# Side-chain replacements in a nanobody against a plasmid-like protein

The target is a plasmid-like protein from Pseudomonadota, or possibly one domain of it. Its site combines helices bearing charged and nonpolar side chains, a proline-containing loop and a patch of strands.

Target sequence: MAAVTTSRRPSPLQRRVLIVLAALDAKRPGPVATRDIERVLEQGGDAPVYGPNLRASCRRMEAAGWLRTLRAPNLQLAVELTEAGRGIAEPLFRGQNARLKRHDND

Starting nanobody: QLQLVESGGGLVQAGGSMRLSCAASGTIYVFIMGWHRQAPGKQRELVAKISGSFTYYDDSVKGRFTISRDNTKNTVYLQMNSLKVEDTAVYYCAYFPKVVNLKDYWGQGTQVTVSS

A model of the two together, with the target as the first chain:
Amino acid sequence: MAAVTTSRRPSPLQRRVLIVLAALDAKRPGPVATRDIERVLEQGGDAPVYGPNLRASCRRMEAAGWLRTLRAPNLQLAVELTEAGRGIAEPLFRGQNARLKRHDND
Amino acid sequence: QLQLVESGGGLVQAGGSMRLSCAASGTIYVFIMGWHRQAPGKQRELVAKISGSFTYYDDSVKGRFTISRDNTKNTVYLQMNSLKVEDTAVYYCAYFPKVVNLKDYWGQGTQVTVSS
């Protein structure tokens, strides 16, 4: 691939998380508990998400500058998009949403 | 079939308190819930959101409003204290159950009127 070097891309799991957060961010900003993200992803029809894997992926996304993590006194973890994460997530969400709307309108 | 029913609205004097309730029927599971409001001539705006033990509040209500959830009743509450005339609006609860359909579910709204 002469024109493409190694590029930073979200993993399949990270893509799913970013889409959930973008869908909420426009109308419901603020942190989302990782436990709730697990539940939403389970309803999406994809393979179940193992909680430690989700948390590790969120930590990697935080290191990439896409998320901010928050910890409650009871040690629950939540995440919210950074501006950079929003820039990655919104095109993914828009693409997903456009596919659904074309299906509904036909 | 999911239905969201708001209750608890009405007329209250400025400085007063009121609690709104939103009961979800037709589903066992409520993940992420929020309260929005729309004043006359204004756009609908988020007031509060709850996800797990994490809450979010618009700056205009922070310190005065509290969102809470009772999972045993599948119900979310908005406790509104120190009400001001500018809090007058139709209050809607919102529920986001699925990423796939990307659809918010809204209640019918409940009127809150704060008199001076």
């Amino acid at each position: 691939m002469a024109a493409v070097t190694t590029s930073r891309r979200p993993s399949p799991l990270q893509r799913r998380v970013l889409i959930v957060l973008a869908a909420l961010d426009a109308k419901r900003p603020g942190p989302v508990a990782t436990r709730d993200i697990e539940r939403v992803l389970e309803q999406g029809g994809d393979a179940p998400v193992y909680g430690p894997n989700l948390r590790a992926s969120c930590r990697r996304m935080e290191a990439a500058g896409w998320l901010r993590t928050l910890r409650a006194p009871n040690l629950q973890l939540a995440v919210e998009l950074t501006e950079a994460g929003r820039g990655i997530a919104e095109p993914l969400f828009r693409g997903q949403n456009a596919r659904l709307k074309r299906h509904d309108n036909d | 079939q999911l239905q969201l029913v708001e209750s608890g609205g009405g007329l209250v004097q400025a400085g007063g308190s009121m609690r709104l309730s939103c009961a979800a029927s037709g589903t066992i599971y409520v993940f992420i819930m929020g309260w929005h409001r729309q004043a006359p001539g204004k756009q609908r705006e988020l007031v509060a959101k709850i996800s797990g033990s994490f809450t979010y509040y618009d700056d205009s209500v922070k310190g005065r409003f509290t969102i809470s959830r009772d999972n045993t009743k599948n119900t979310v509450y908005l406790q509104m204290n120190s009400l001001k005339v500018e809090d007058t609006a139709v209050y809607y609860c919102a529920y986001f159950p699925k990423v796939v359909n990307l659809k918010d579910y809204w209640g019918q709204g409940t009127q809150v009127t704060v008199s001076s």

Numbering runs sequentially along each chain and follows no antibody scheme. Every structure here is modeled, and every binding outcome is a computed prediction rather than a measurement. Each step alters the working design, the best nanobody so far.

## Step 1: Tyr56Met and Leu102Trp

Do these replacements make the association less stable?

Result: Yes, it is predicted to be far less stable. Tyr56 in CDR2 rests on target Pro29 and Gly30, and Leu102 in CDR3 meets target Phe93, Gln96 and Leu100. The variant has no reliable pose; the lost ring at 56 or the added bulk at 102 could be responsible.

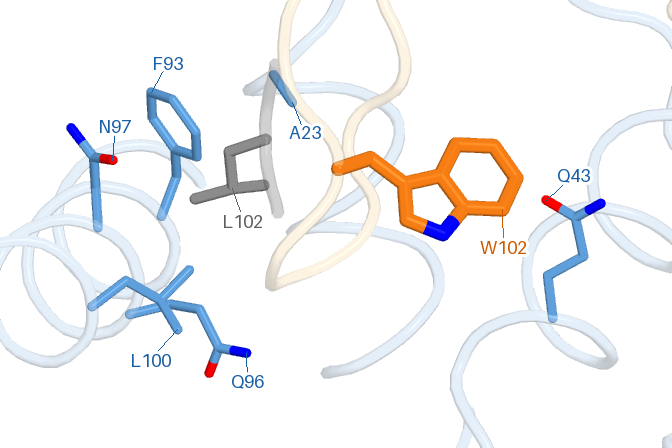
Leu102Trp is overlaid on the earlier pose near target Phe93, Gln96 and Leu100, with the old side chain gray, the new one orange and target residues blue. In every panel, a dashed line is a polar contact in that particular model; only those that persist from model to model count as bonds in the text.

## Step 2: Gly52Asp and Val100Ala

Where does this variant land relative to the working design?

Result: Far below it in predicted binding. The backbone of Gly52 in CDR2 hydrogen-bonds to target Asp36, while Val100 in CDR3 only grazes the target. The variant's placement is uncertain, but a new carboxylate beside that aspartate would plausibly be repelled.

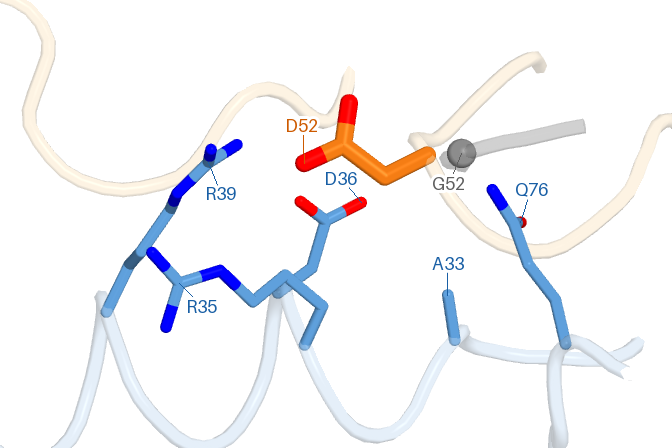
Gly52Asp is overlaid on the earlier pose near target Arg35 and Asp36.

## Step 3: Ile32Met and Asp104His

Imagine the working design with only these replacements. How would its affinity compare?

Result: Predicted affinity is much lower. Ile32 in CDR1 sits against target Leu24, Val32 and Asp36, and Asp104 in CDR3 forms a salt bridge with target Arg28. No dependable structure emerges, though losing either the branched shape or the negative charge could matter.

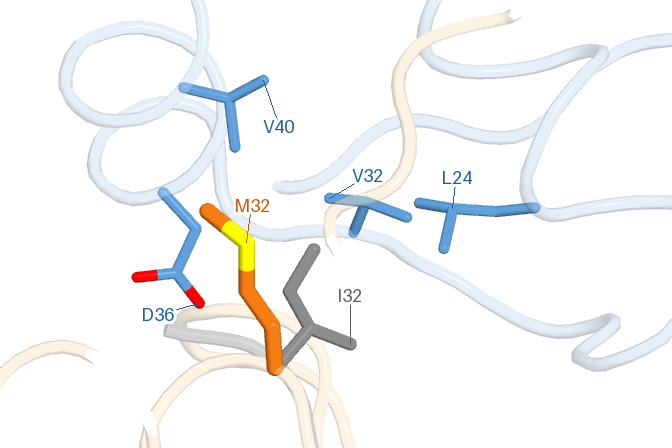
Ile32Met is overlaid on the earlier pose near target Leu24, Val32 and Asp36.

## Step 4: Ser51Ala and Tyr56Phe

Can these replacements be made without losing binding?

Result: No, binding is expected to drop sharply. Ser51 in CDR2 hydrogen-bonds to target Asp36 and the Ala33 backbone. Each replacement removes a hydroxyl. The serine's is the likelier loss, but the two are not separated and the variant cannot be placed reliably.

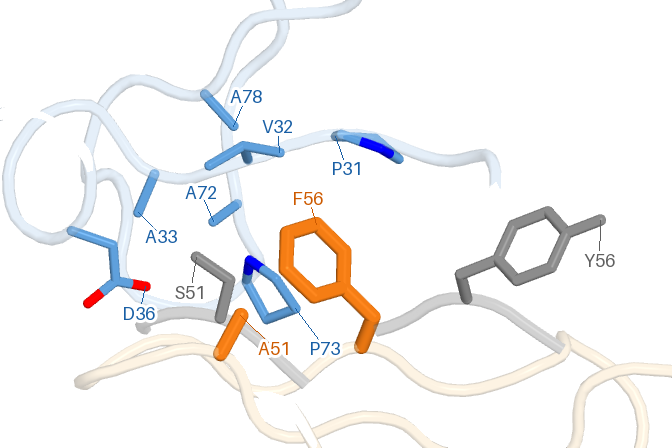
Ser51Ala and Tyr56Phe appear with target Pro31, Ala33 and Asp36.

## Step 5: Tyr56Leu and Leu102His

Is this variant better, worse or the same?

Result: Far worse, by prediction. Leucine removes the ring lying on target Pro29 and Gly30, and histidine brings polarity toward target Phe93 and Leu100. Either could spoil nonpolar packing, although the new contacts are unknown.

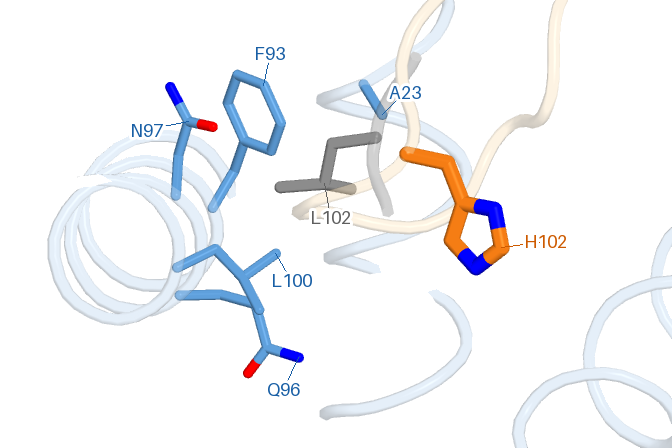
Leu102His is overlaid on the earlier pose near target Phe93 and Leu100.

## Step 6: Tyr29Asn and Gly52Ser

Do these replacements make a better or a worse binder?

Result: A much worse one, as modeled. Tyr29 in CDR1 only brushes target Arg39 at this stage. The variant has no trustworthy pose, but a second setback involving Gly52 suggests little room for a side chain beside target Asp36.

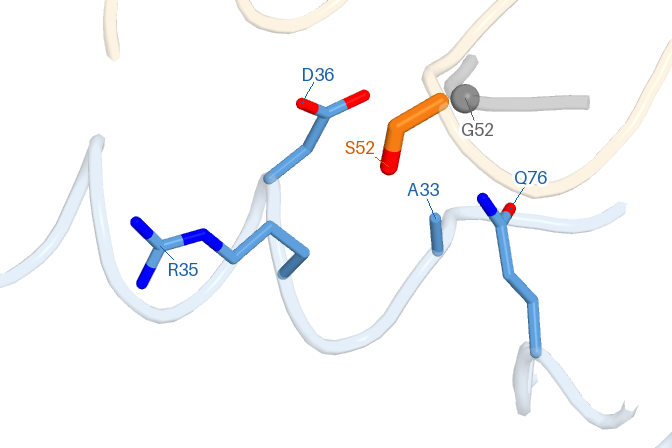
Gly52Ser is overlaid on the earlier pose near target Ala33 and Asp36.

## Step 7: Phe31Lys and Asn101His

Does this pair destabilize the complex?

Result: No, predicted stability rises, and this becomes the working design. Phe31 in CDR1 lies against target Arg39, Val40 and Gln43; Lys31 instead hydrogen-bonds through its backbone to target Asp36. Binder Tyr29 gains a hydrogen bond to target Glu42, while contacts with target Ala23, Leu24 and Lys27 are lost.

In CDR3, Asn101 skims target Leu100, and His101 has no lasting contact. The gain may therefore reflect a resettled CDR1, though neither replacement is tested alone.

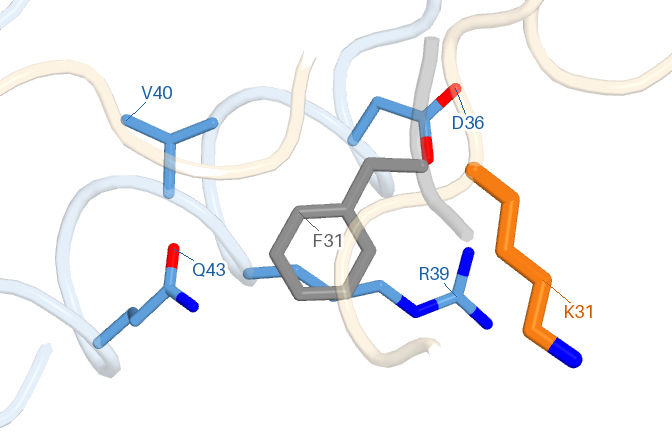
Phe31Lys appears with target Asp36, Arg39, Val40 and Gln43.

## Step 8: Ile32Thr and Phe96Ile

Where does this variant rank against the working design?

Result: Far below it in the predictions. Ile32 touches target Asp36, and Phe96 in CDR3 lies against target Arg28. Smaller side chains may leave gaps, and isoleucine lacks a flat face for arginine, but no reliable pose confirms this.

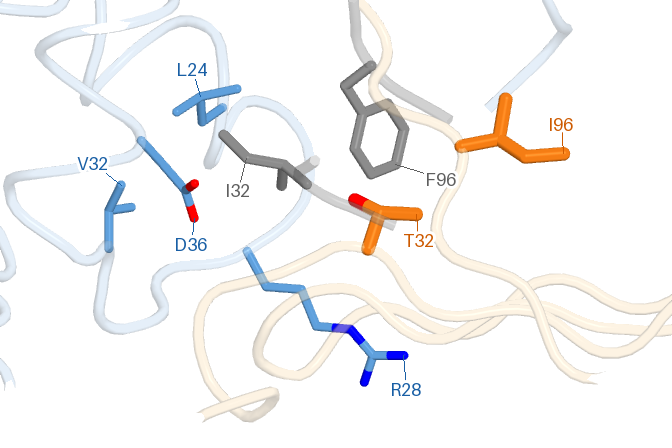
Ile32Thr and Phe96Ile appear with target Leu24, Arg28 and Asp36.

## Step 9: Val30Trp and Ser51Trp

Suppose only these two residues change. What happens to affinity?

Result: Computed affinity falls steeply. Val30 in CDR1 nestles against target Arg39 and Val40, and Ser51 fits against target Val32, Ala33 and Asp36. Tryptophan may be too large for either place; the variant's geometry is unresolved.

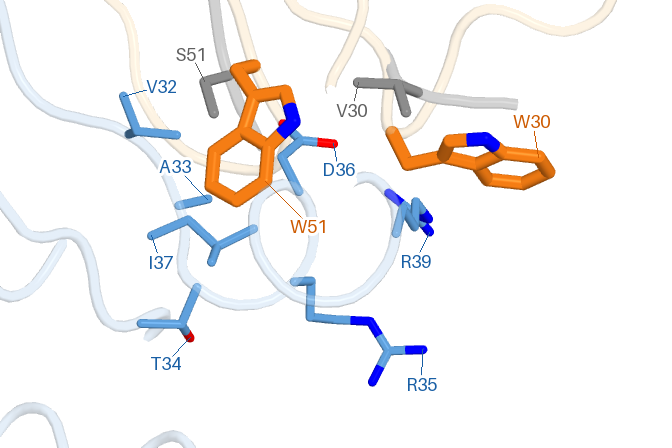
Ser51Trp and Val30Trp are overlaid on the earlier pose near target Ala33, Asp36 and Arg39.

## Step 10: Val30Glu and His101Thr

Can this variant be ordered without concern about binding?

Result: No, predicted binding drops. Glu30 trades valine's packing for a salt bridge with target Arg39, while position 101 still has no steady contact. Binder Tyr29 loses its hold on target Arg39 and Glu42, and Lys31 loses its bond to target Asp36. The new charge pair apparently fails to repay those losses.

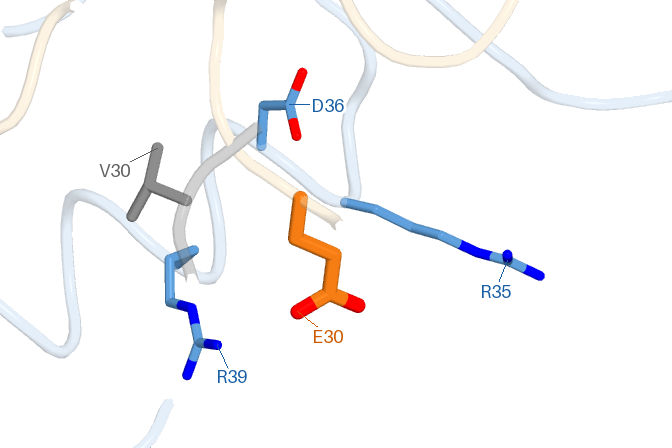
Val30Glu appears near target Asp36 and Arg39, with the old binder overlaid on the new pose.

## Step 11: Lys49Asn and Pro97Gly

Is binding better, worse or unchanged with this pair?

Result: Better, by prediction, and both replacements are kept. Lys49 in CDR2 hydrogen-bonds to the target backbone at Arg28, Pro29 and Gly30. The shorter Asn49 keeps the Pro29 bond and leans on Arg28. Position 97 in CDR3 touches the target only lightly before and after.

Binder Ile32 gains contact with target Leu24 and Arg28, and Tyr56 with target Pro31, although other contacts lapse, including Asp104's salt bridge. Shortening one residue or freeing the other's backbone may let the surfaces fit more closely.

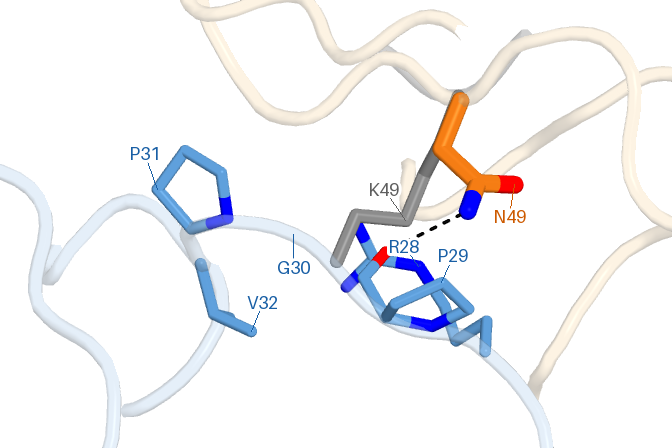
Lys49Asn appears with target Arg28, Pro29 and Gly30.

## Step 12: Ser53Asn and Phe96Tyr

Does this pair improve or weaken the binder?

Result: It improves predicted binding and joins the working design. In CDR2, Asn53 keeps a hydrogen bond to target Gln76 and adds packing there, giving up serine's backbone bond. Tyr96 lies against target Lys27 and Arg28, as phenylalanine does. The visible change is at 53, but either replacement could contribute.

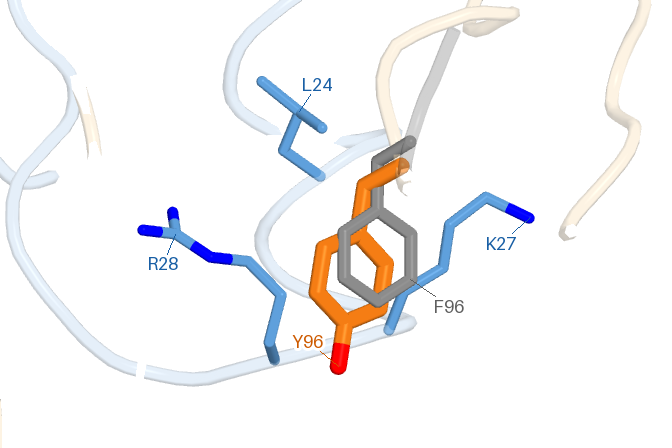
Phe96Tyr appears with target Leu24, Lys27 and Arg28.

## Step 13: Gly97Leu and Asp104Trp

Do these replacements loosen the association?

Result: Yes, modeled stability falls greatly. Asp104 now pairs with target Lys27, a salt bridge tryptophan cannot make. Leucine may also crowd the loop where Gly97 skims target Gln43. No convincing pose distinguishes these explanations.

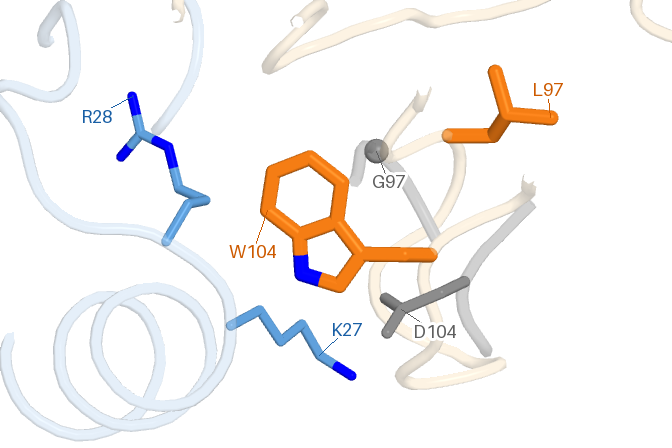
Asp104Trp and Gly97Leu are overlaid on the earlier pose with target Lys27 and Arg28.

## Step 14: Tyr29Gln and Asn49Tyr

Where does this variant stand beside the working design?

Result: Far below it in predicted binding. Tyr49 reaches more of the target loop than asparagine, adding hydrogen bonds to the Gly30 and Pro31 backbone. However, Gln29 loses the bond to target Glu42 and most contact with Arg39, and packing elsewhere against target Val32 and Val40 is reduced. These losses may outweigh the added bonds.

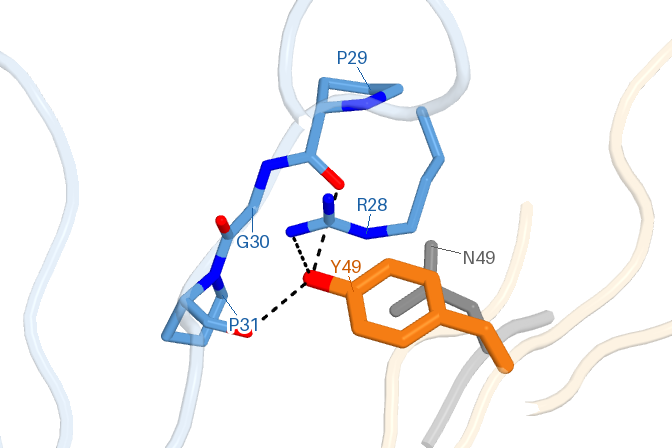
Asn49Tyr appears with target Arg28, Pro29, Gly30 and Pro31.

## Step 15: Tyr29Gly and Phe54Leu

Picture a nanobody differing only by this pair. How does its affinity compare?

Result: It is expected to be far lower. Phe54 in CDR2 covers target Ala33 and the strand patch, Leu70 to Ala72 and Gln76 to Ala78. Leucine probably covers less, and Gly29 has no side chain for target Arg39 and Glu42. The new arrangement is uncertain.

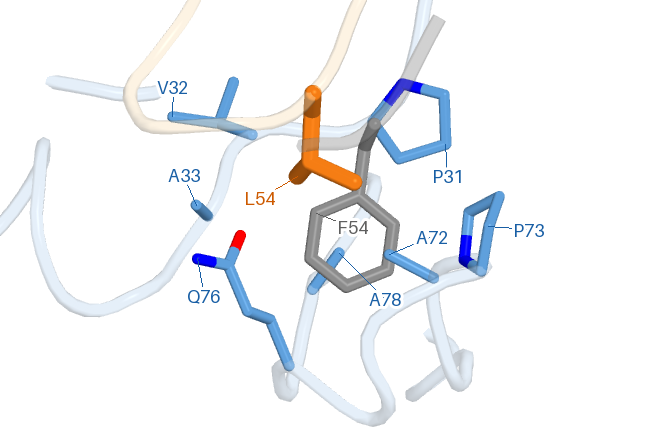
Phe54Leu appears with target Ala33, Ala72, Gln76 and Ala78.

## Step 16: Ile32Asp and Tyr56Ser

Can this pair go in without a cost to binding?

Result: No, a large loss is predicted. Ile32 touches target Leu24 and Asp36, nonpolar and acidic neighbors that should both disfavor aspartate. Serine is unlikely to span target Pro29 to Pro31 as Tyr56 does. Without a settled pose, both reasons remain inferences.

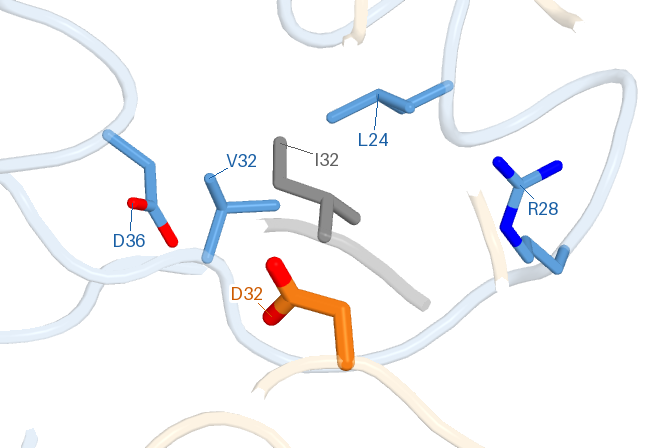
Ile32Asp appears with target Leu24, Val32 and Asp36.

## Step 17: Phe54Val and Asp104Ser

Is this variant stronger, weaker or comparable?

Result: Much weaker, as computed. Valine removes the ring from the target's strand patch, and serine removes the charge facing target Lys27. Either could explain the drop, and the variant has no dependable placement.

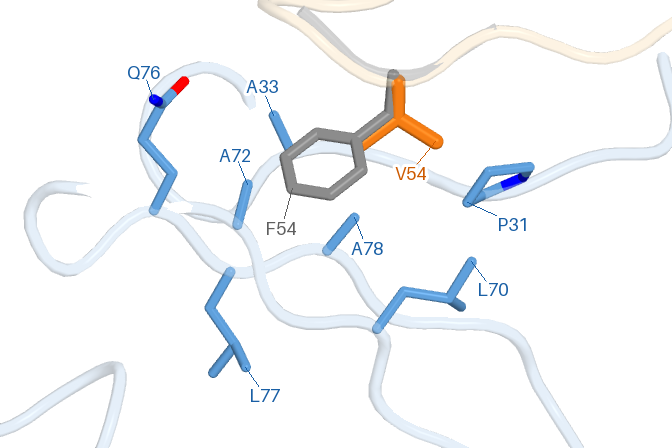
Phe54Val is overlaid on the earlier pose near target Leu70, Ala72 and Leu77.

## What the target wants from a binder

The best design comes from step 12 and carries Phe31Lys, Lys49Asn, Ser53Asn, Phe96Tyr, Pro97Gly and Asn101His. Its interface is modeled with confidence, and it is predicted to bind far better than the start.

Final sequence: QLQLVESGGGLVQAGGSMRLSCAASGTIYVKIMGWHRQAPGKQRELVANISGNFTYYDDSVKGRFTISRDNTKNTVYLQMNSLKVEDTAVYYCAYYGKVVHLKDYWGQGTQVTVSS

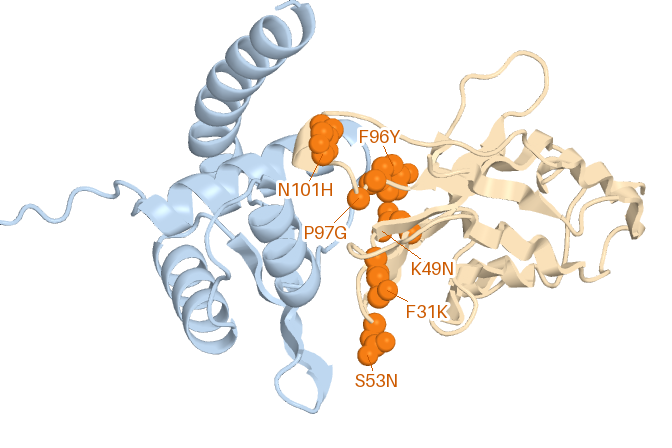
The final complex shows the target in pale blue and the binder in pale orange, with side chains that differ from the start as orange spheres.

Because replacements come in pairs, single-position preferences are inferred. In CDR2, the predictions favor aromatic Phe54 on the target's strands and Tyr56 on its loop, small Ser51 and Gly52 beside target Asp36, and hydrogen-bonding asparagines at 49 and 53. In CDR1, they favor Tyr29 reaching target Glu42, branched nonpolar residues at 30 and 32, and Lys31 with its backbone bonded to target Asp36. In CDR3, they favor an aromatic ring at 96 and an acid at 104, facing target Lys27 and Arg28.

They disfavor shrinking the contacting rings, enlarging positions 51 or 52, placing acids at 30, 32 or 52, and removing the charge at 104. They also disfavor adding a salt bridge or hydrogen bond when the surrounding fit is lost along the way.